# Nanobody design against a RelE/ParE family toxin

The target is a bacterial type II toxin-antitoxin system RelE/ParE family toxin.

Target sequence: MENNAPFEVEILPAAQKDLKVLKPHEAQAIRAVLKLENDPMLGHVLQGSLRGVRALEFNLKGGGTYRAVDTIPGSDRVCVVFLVGPHENIYQTAERRWTALRKRL

Starting nanobody, numbered sequentially rather than by an antibody scheme: DVQLVESGGGLVQPGGSLRLSCAASESIPNIRLLAWYRQGPGEQRELVAVIFSTGTTAYADSVKGRFTISRDNAKNMVYLLMSNLRPEDTAVYYCNRGLRPPWGQGTQVTVSS

Modelled complex:
């Protein structure tokens, strides 16, 4: 068993929709999010109601600053991305989605 | 592990069309994300098109309106239909699930008069 194998990144349907509205920057955003395969701890740990969640900040050339909000459930080597959006006002949406998601984890 | 094999490349004139194929060793509905990448001479590999298990697609700005990614679940195939090809589209094209190694051999597309 190789402990240094890449993680799998799962982009949930809600986050897929988030990426779709980032026109024309979808490909840049997806590539940024896929960096989590090799470094799933890359994002910043969040606190409070978002305990257990990370946010990865990235810039889109020509499009501004964005965050991918993710969590790593258990030991399955999967990083689950459940929100992508501009860094302003993202945490209220993150709280709502995390509340629903954590019940399934 | 999923094995992904690219094919369908070739030499084509500007304005022409090609369909690239990616054959998967296991059922595509179980694969969360499949994507086409390309790498031109001396360039970094770039994401060209993505299709998620939901059917949602996304494209690099440079190919929007000209390229279409699709899948055929019955055949475990993913396709990239390329139309109105330009010399700038010349590259080795790769199919992969995310950015994880190993990469396949790719399929060469050359657009030249």
């Amino acid at each position: 068993m190789e402990n240094n194998a890449p993680f799998e990144v799962e982009i949930l349907p809600a986050a897929q929709k988030d990426l779709k509205v980032l026109k024309p920057h979808e490909a840049q955003a997806i590539r940024a999010v896929l960096k989590l395969e090799n470094d799933p701890m890359l994002g910043h740990v969040l606190q409070g109601s978002l305990r257990g969640v990370r946010a990865l900040e990235f810039n889109l050339k020509g499009g501004g600053t964005y965050r991918a909000v993710d969590t790593i459930p258990g030991s399955d080597r999967v990083c689950v991305v459940f929100l992508v959006g501009p860094h302003e006002n993202i945490y209220q949406t993150a709280e709502r989605r995390w509340t629903a998601l954590r019940k399934r984890l | 592990d999923v094995q992904l094999v690219e094919s369908g490349g070739g030499l084509v004139q500007p304005g022409g069309s090609l369909r690239l194929s990616c054959a998967a060793s296991e059922s595509i509905p179980n694969i969360r994300l499949l994507a086409w990448y390309r790498q031109g001479p001396g360039e970094q590999r770039e994401l060209v098109a993505v299709i998620f298990s939901t059917g949602t697609t996304a494209y690099a700005d440079s190919v929007k309106g000209r390229f279409t990614i699709s899948r055929d679940n019955a055949k475990n195939m993913v396709y990239l239909l390329m139309s109105n090809l330009r010399p700038e589209d010349t590259a080795v094209y790769y199919c992969n699930r995310g950015l994880r190694p190993p990469w396949g051999q790719g399929t060469q597309v050359t657009v030249s008069s």

All structures and binding effects described here are computed, not measured.

## The CDRs along the target's strand and helices

Design 1. What do R32S, T54A and L99V do to the starting nanobody?

Result: Predicted affinity decreases. Binder Ser32 trades arginine's salt bridges with target Glu8 and Glu10 for hydrogen bonds to Glu8 and the Val9 backbone. Ala54 cannot hydrogen-bond to target Gln16, and Val99 loses the packing against Arg31. Any of these could contribute, and the start remains the working design.

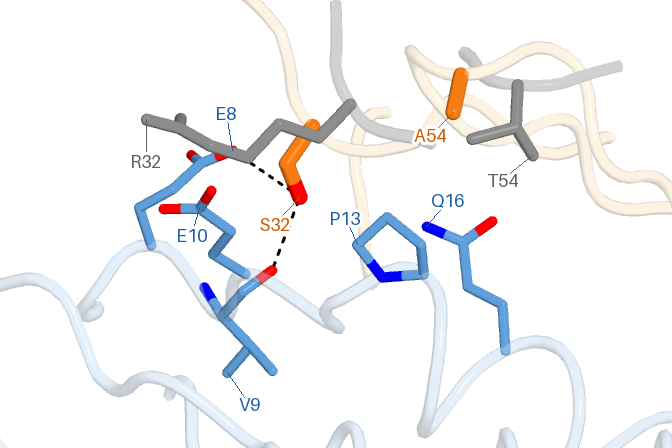
R32S and T54A near target Glu8, Glu10 and Gln16, with old side chains gray, new ones orange and target residues blue. Throughout, dashed lines are the polar contacts of just the one model drawn; the description keeps to bonds found in a majority of the models.

Design 2. How does L99S fare alone?

Result: It comes out ahead in the prediction and becomes the working design. In CDR3, serine hydrogen-bonds to target Arg31 where leucine only packed, while keeping the Leu34 contact and backbone bond to Glu37. A polar side chain probably suits these charged neighbors better.

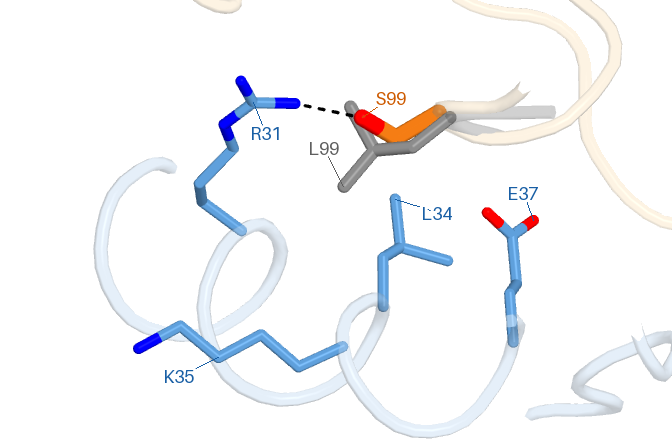
L99S beside target Arg31, Leu34 and Glu37.

Design 3. What follows from adding R32K and F52Y?

Result: Predicted binding is improved, and both join L99S in the working design. Lys32 in CDR1 keeps the salt bridge to target Glu10 but not Glu8. Tyr52 in CDR2 packs against target Ile11 and Gln16, as phenylalanine did. These contacts do not explain the gain, and neither mutation can be credited alone.

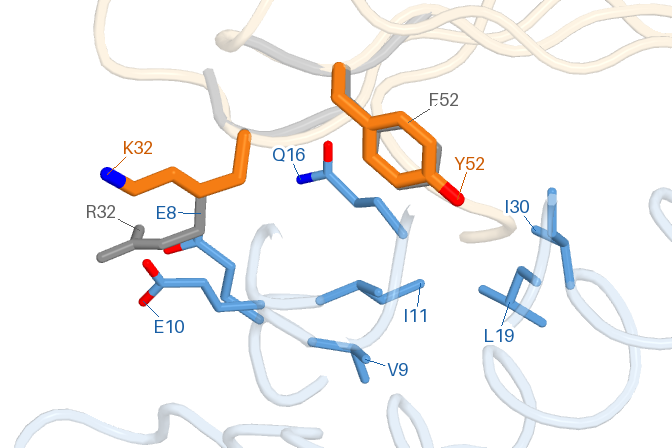
F52Y and R32K near target Glu8, Glu10, Ile11 and Gln16.

Design 4. How do K32Y, T54N and T57E compare with the working design?

Result: This is expected to be a much weaker binder. Tyr32 lies against target Glu8, Glu10 and Val78 but forms no salt bridge. Asn54 still bonds to target Gln16, and the Glu57 backbone to Lys20. The lost charge pair may matter, but its effect is not isolated.

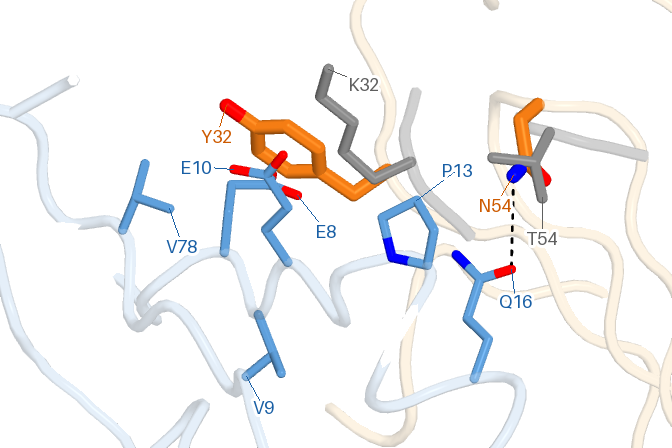
K32Y and T54N near target Glu10, Gln16 and Val78.

Design 5. What happens with T54D and R100T?

Result: Predicted affinity falls sharply, and the complex cannot be modelled reliably. Binder Thr54 had hydrogen-bonded to target Gln16, while Arg100 touched Pro6, bonded to the Phe7 backbone and paired with Glu37. Making the binder more negative near an acidic surface may hurt.

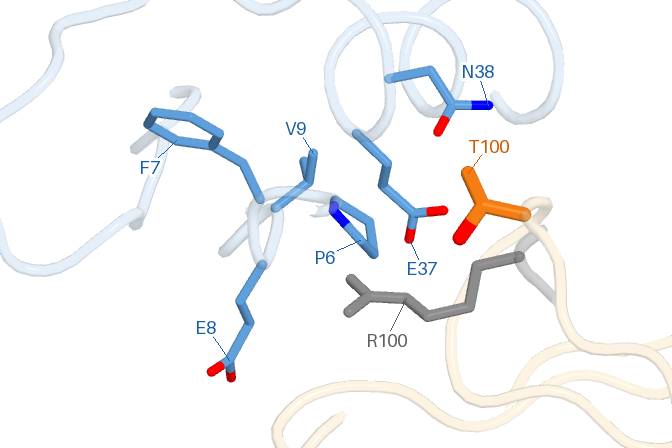
R100T near target Pro6, Phe7 and Glu37.

Design 6. What does S99G do?

Result: Predicted binding is greatly reduced, with no dependable placement of the nanobody. Serine had rested against target Leu34 and made a backbone bond to Glu37. Glycine removes the side chain and may leave CDR3 too flexible to hold that arrangement.

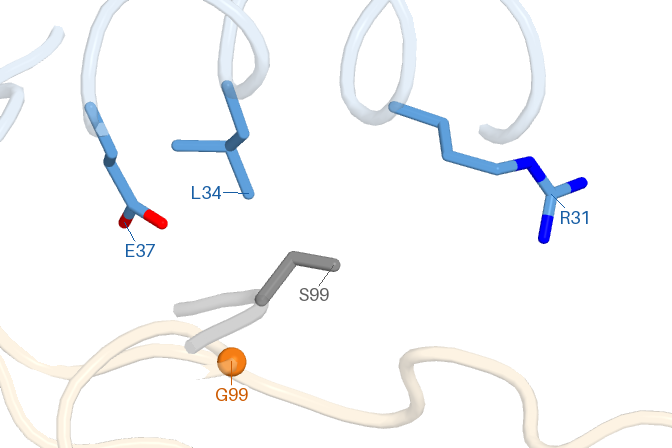
S99G beside target Arg31, Leu34 and Glu37.

## CDR2 and the neighboring CDR1

Design 7. Where do K32R, T57I and Y59L leave the binder?

Result: It comes out behind in the prediction. Arg32 pairs with both target Glu8 and Glu10 and reaches Val78. Ile57 preserves the backbone bond to Lys20, and Leu59, like tyrosine, only grazes Glu26. The contacts offer no clear reason for the decline.

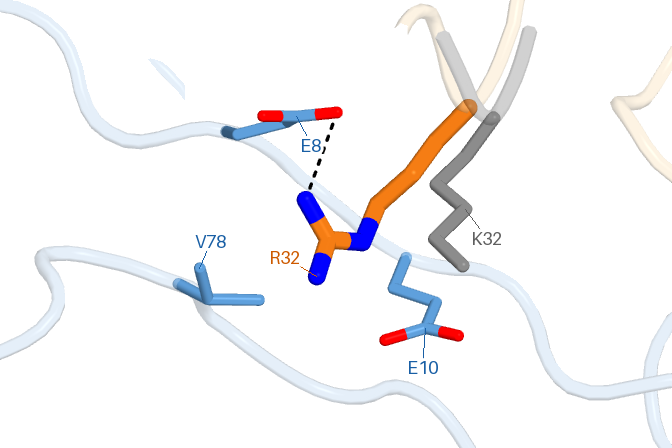
K32R near target Glu8, Glu10 and Val78.

Design 8. What is the effect of N30R, Y52L and T54G?

Result: The design is predicted to bind far more weakly. Binder position 30 stays marginal to target Glu8, and Leu52 still meets Ile11 and Gln16, but Gly54 loses the Gln16 hydrogen bond. Binder Thr57 also releases Lys20, and framework contacts with Ile30 and Pro24 disappear, suggesting a shifted fit.

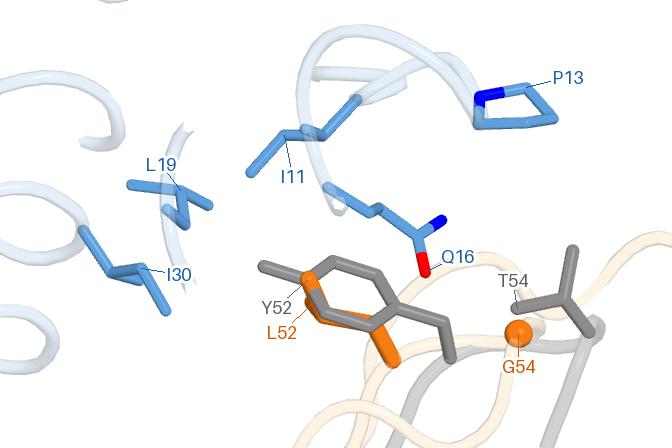
Y52L and T54G near target Ile11, Pro13 and Gln16.

Design 9. What does Y52H do by itself?

Result: Predicted affinity decreases greatly, and the binding position becomes uncertain. Tyrosine had covered target Ile11 and Gln16. Histidine's smaller, more polar ring is probably a poor partner for this partly hydrophobic patch.

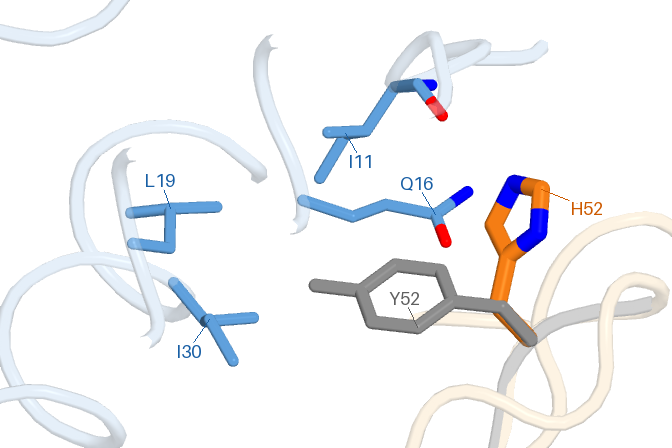
Y52H laid onto the earlier design's pose, near target Ile11, Gln16 and Leu19.

Design 10. How do V50N, T57K and Y59R fare?

Result: They come out far behind in the prediction, without a trustworthy complex. Binder Val50 had packed against target Ile30, Thr57 had bonded to Lys20 through its backbone, and Tyr59 only brushed the surface. Polar asparagine against Ile30, or a positive charge beside Lys20, could be responsible.

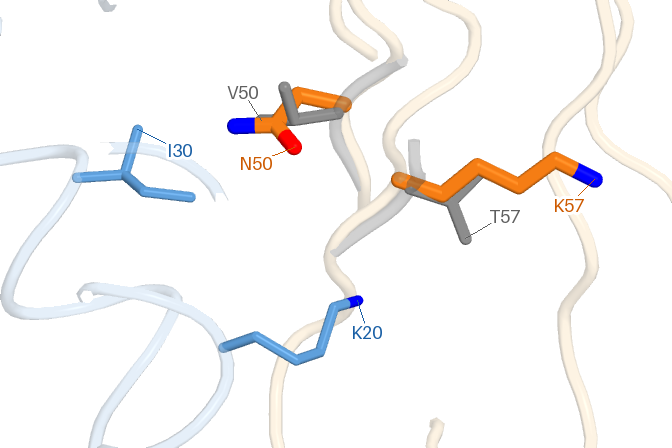
V50N and T57K laid onto the earlier design's pose, near target Lys20 and Ile30.

Design 11. What changes with L33N in CDR1?

Result: Predicted binding is reduced. Leucine only skimmed target Ile11 and Leu34, whereas asparagine packs against Leu34 and hydrogen-bonds to Glu37 and the Val9 backbone. However, binder Thr54 loses its Gln16 bond. The new bonds may not repay the cost of placing an amide among hydrophobic residues.

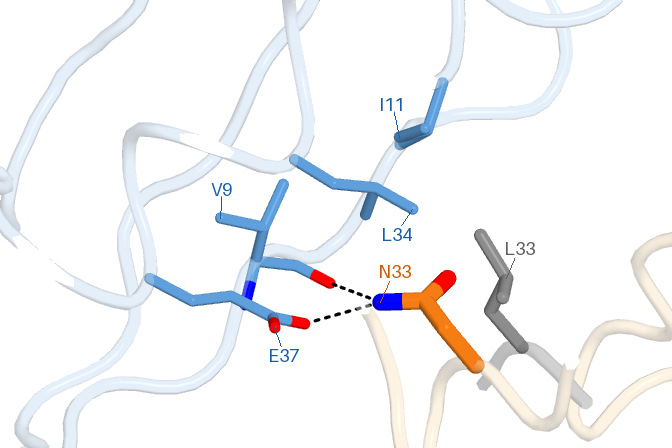
L33N among target Val9, Ile11, Leu34 and Glu37.

Design 12. What does T57I do on its own?

Result: The nanobody is expected to be a much weaker binder. The backbone bond to target Lys20 survives and binder Thr56 gains contact with Gln16, so the contacts do not account for the loss. Threonine's hydroxyl may help shape CDR2, which would also fit the setbacks in designs carrying glutamate or lysine here.

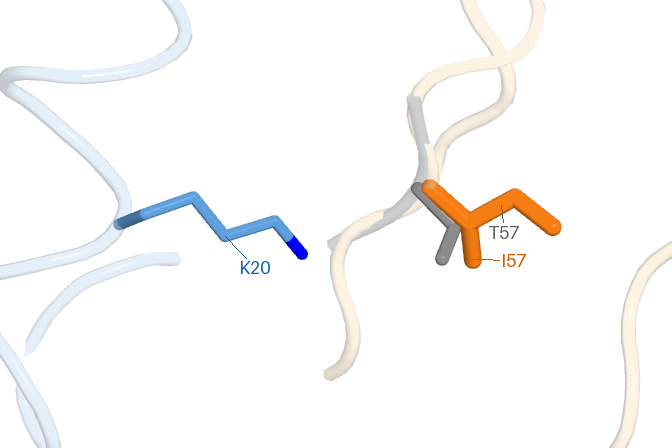
T57I beside target Lys20.

## CDR3 and the edges of the interface

Design 13. How does S99Q compare with the working design?

Result: Predicted binding is essentially unchanged, and Ser99 stays. Glutamine keeps the contacts with target Leu34 and Glu37 and adds hydrogen bonds to the side chain and backbone of Arg31. The position appears to accept polar side chains of different lengths.

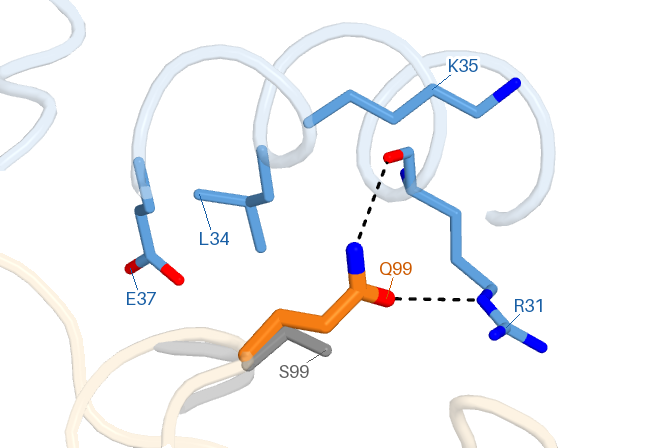
S99Q beside target Arg31, Leu34 and Glu37.

Design 14. What if A58K accompanies S99Q?

Result: Predicted affinity drops steeply, and no convincing binding arrangement emerges. Since S99Q alone was neutral, A58K is the likely cause. Alanine sat against target Glu26, and lysine may be too long for that space despite its complementary charge.

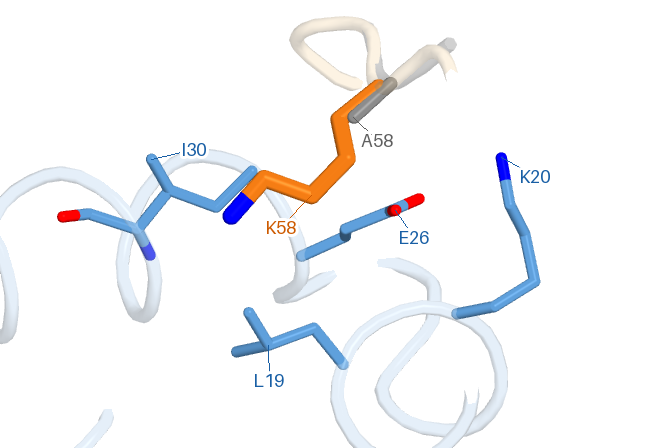
A58K laid onto the earlier design's pose, near target Lys20, Glu26 and Ile30.

Design 15. What comes of K32R with Y52R?

Result: The pair is predicted to bind much more weakly, and its placement is unresolved. Binder Lys32 had paired with target Glu10, and Tyr52 had packed against Ile11 and Gln16. Earlier complexes accommodated Arg32, so suspicion falls on replacing the aromatic ring with a charge.

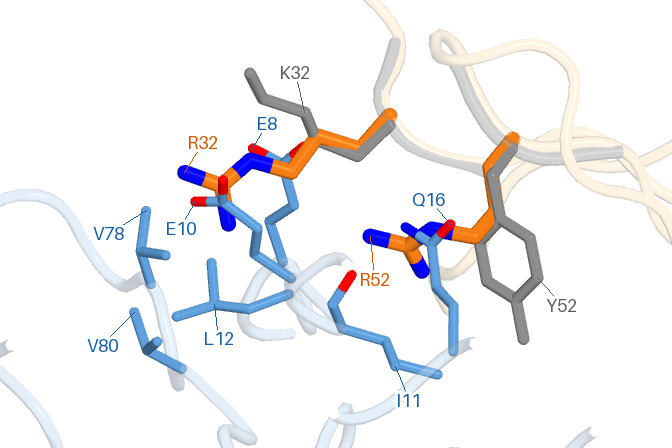
Y52R and K32R laid onto the earlier design's pose, near target Glu10, Ile11 and Gln16.

Design 16. How does P29A in CDR1 affect the binder?

Result: Predicted affinity stays about level, and the mutation is not kept. Neither proline nor alanine makes lasting contact with the target, which probably explains the indifference.

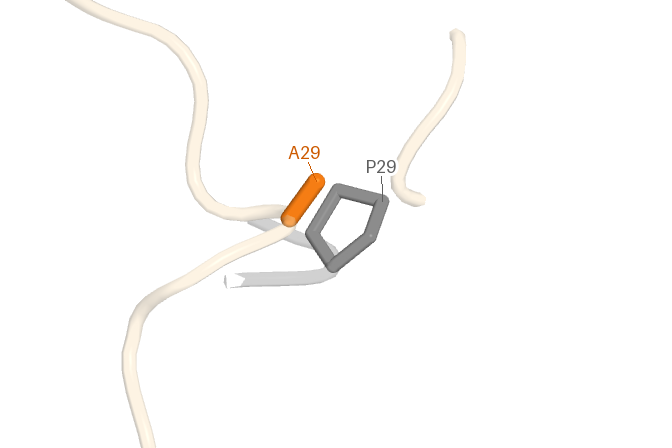
P29A, with no target residue close enough to be drawn.

Design 17. What do K32N, A58S and R100S do together?

Result: Predicted affinity increases, and all three are kept. Asn32 exchanges the salt bridge to target Glu10 for a hydrogen bond to the Ile11 backbone, and Ser58 adds a hydrogen bond to Glu26. Ser100 gives up arginine's Phe7 bond and Glu37 salt bridge but hydrogen-bonds to Glu37 and Asn38. Binder Lys64 also pairs with Glu26 again. Short polar side chains may fit more closely, though their individual contributions are unknown.

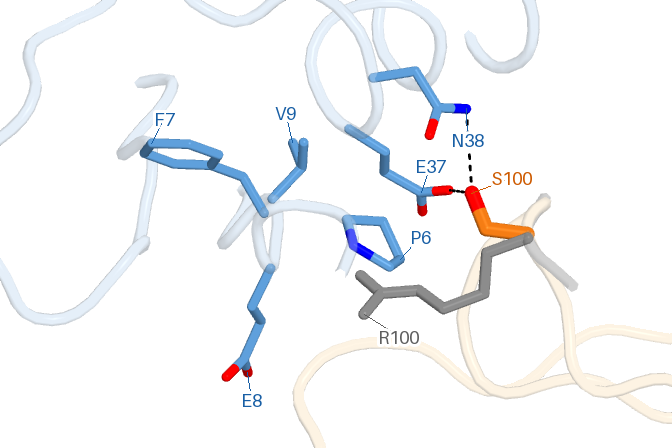
R100S near target Pro6, Glu37 and Asn38.

## The whole interface

Design 17 is the best overall, carrying R32N, F52Y, A58S, L99S and R100S relative to the start. It is predicted to bind far more tightly, with a confidently modelled interface.

Final sequence: DVQLVESGGGLVQPGGSLRLSCAASESIPNINLLAWYRQGPGEQRELVAVIYSTGTTSYADSVKGRFTISRDNAKNMVYLLMSNLRPEDTAVYYCNRGSSPPWGQGTQVTVSS

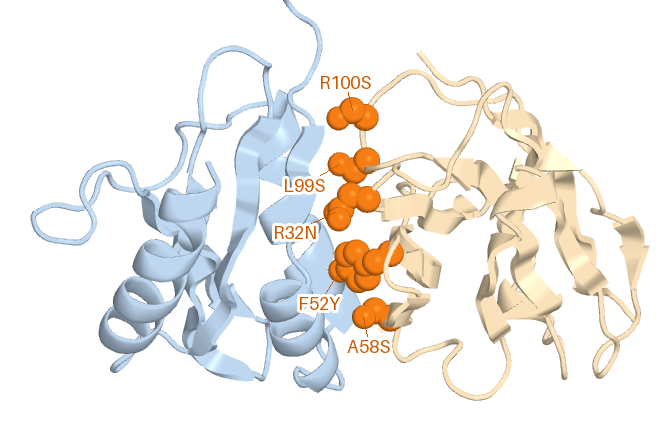
The final complex, with the target pale blue, the binder pale orange and side chains that differ from the start as orange spheres.

The predictions favor a hydrophobic center, with binder Leu47 and Val50 against target Ile30, Leu33 against Leu34, and a large aromatic ring such as Tyr52 over Ile11 and Gln16. They also favor keeping Thr57 beside target Lys20 and, less conclusively, Thr54 bonded to Gln16.

Around this center they favor neutral hydrogen-bonding side chains on the binder: Asn32 by target Glu10 and Ile11, a small Ser58 at Glu26, serine or glutamine at 99 by Leu34 and Glu37, and Ser100 at Glu37 and Asn38. Binder Lys64 and Arg97 supply salt bridges to Glu26 and Glu8.

The clearest things to avoid in the binder are asparagine at 33, histidine at 52, isoleucine at 57 and glycine at 99, and probably arginine at 52 and lysine at 58. Extra hydrogen bonds or salt bridges do not by themselves ensure better predicted binding.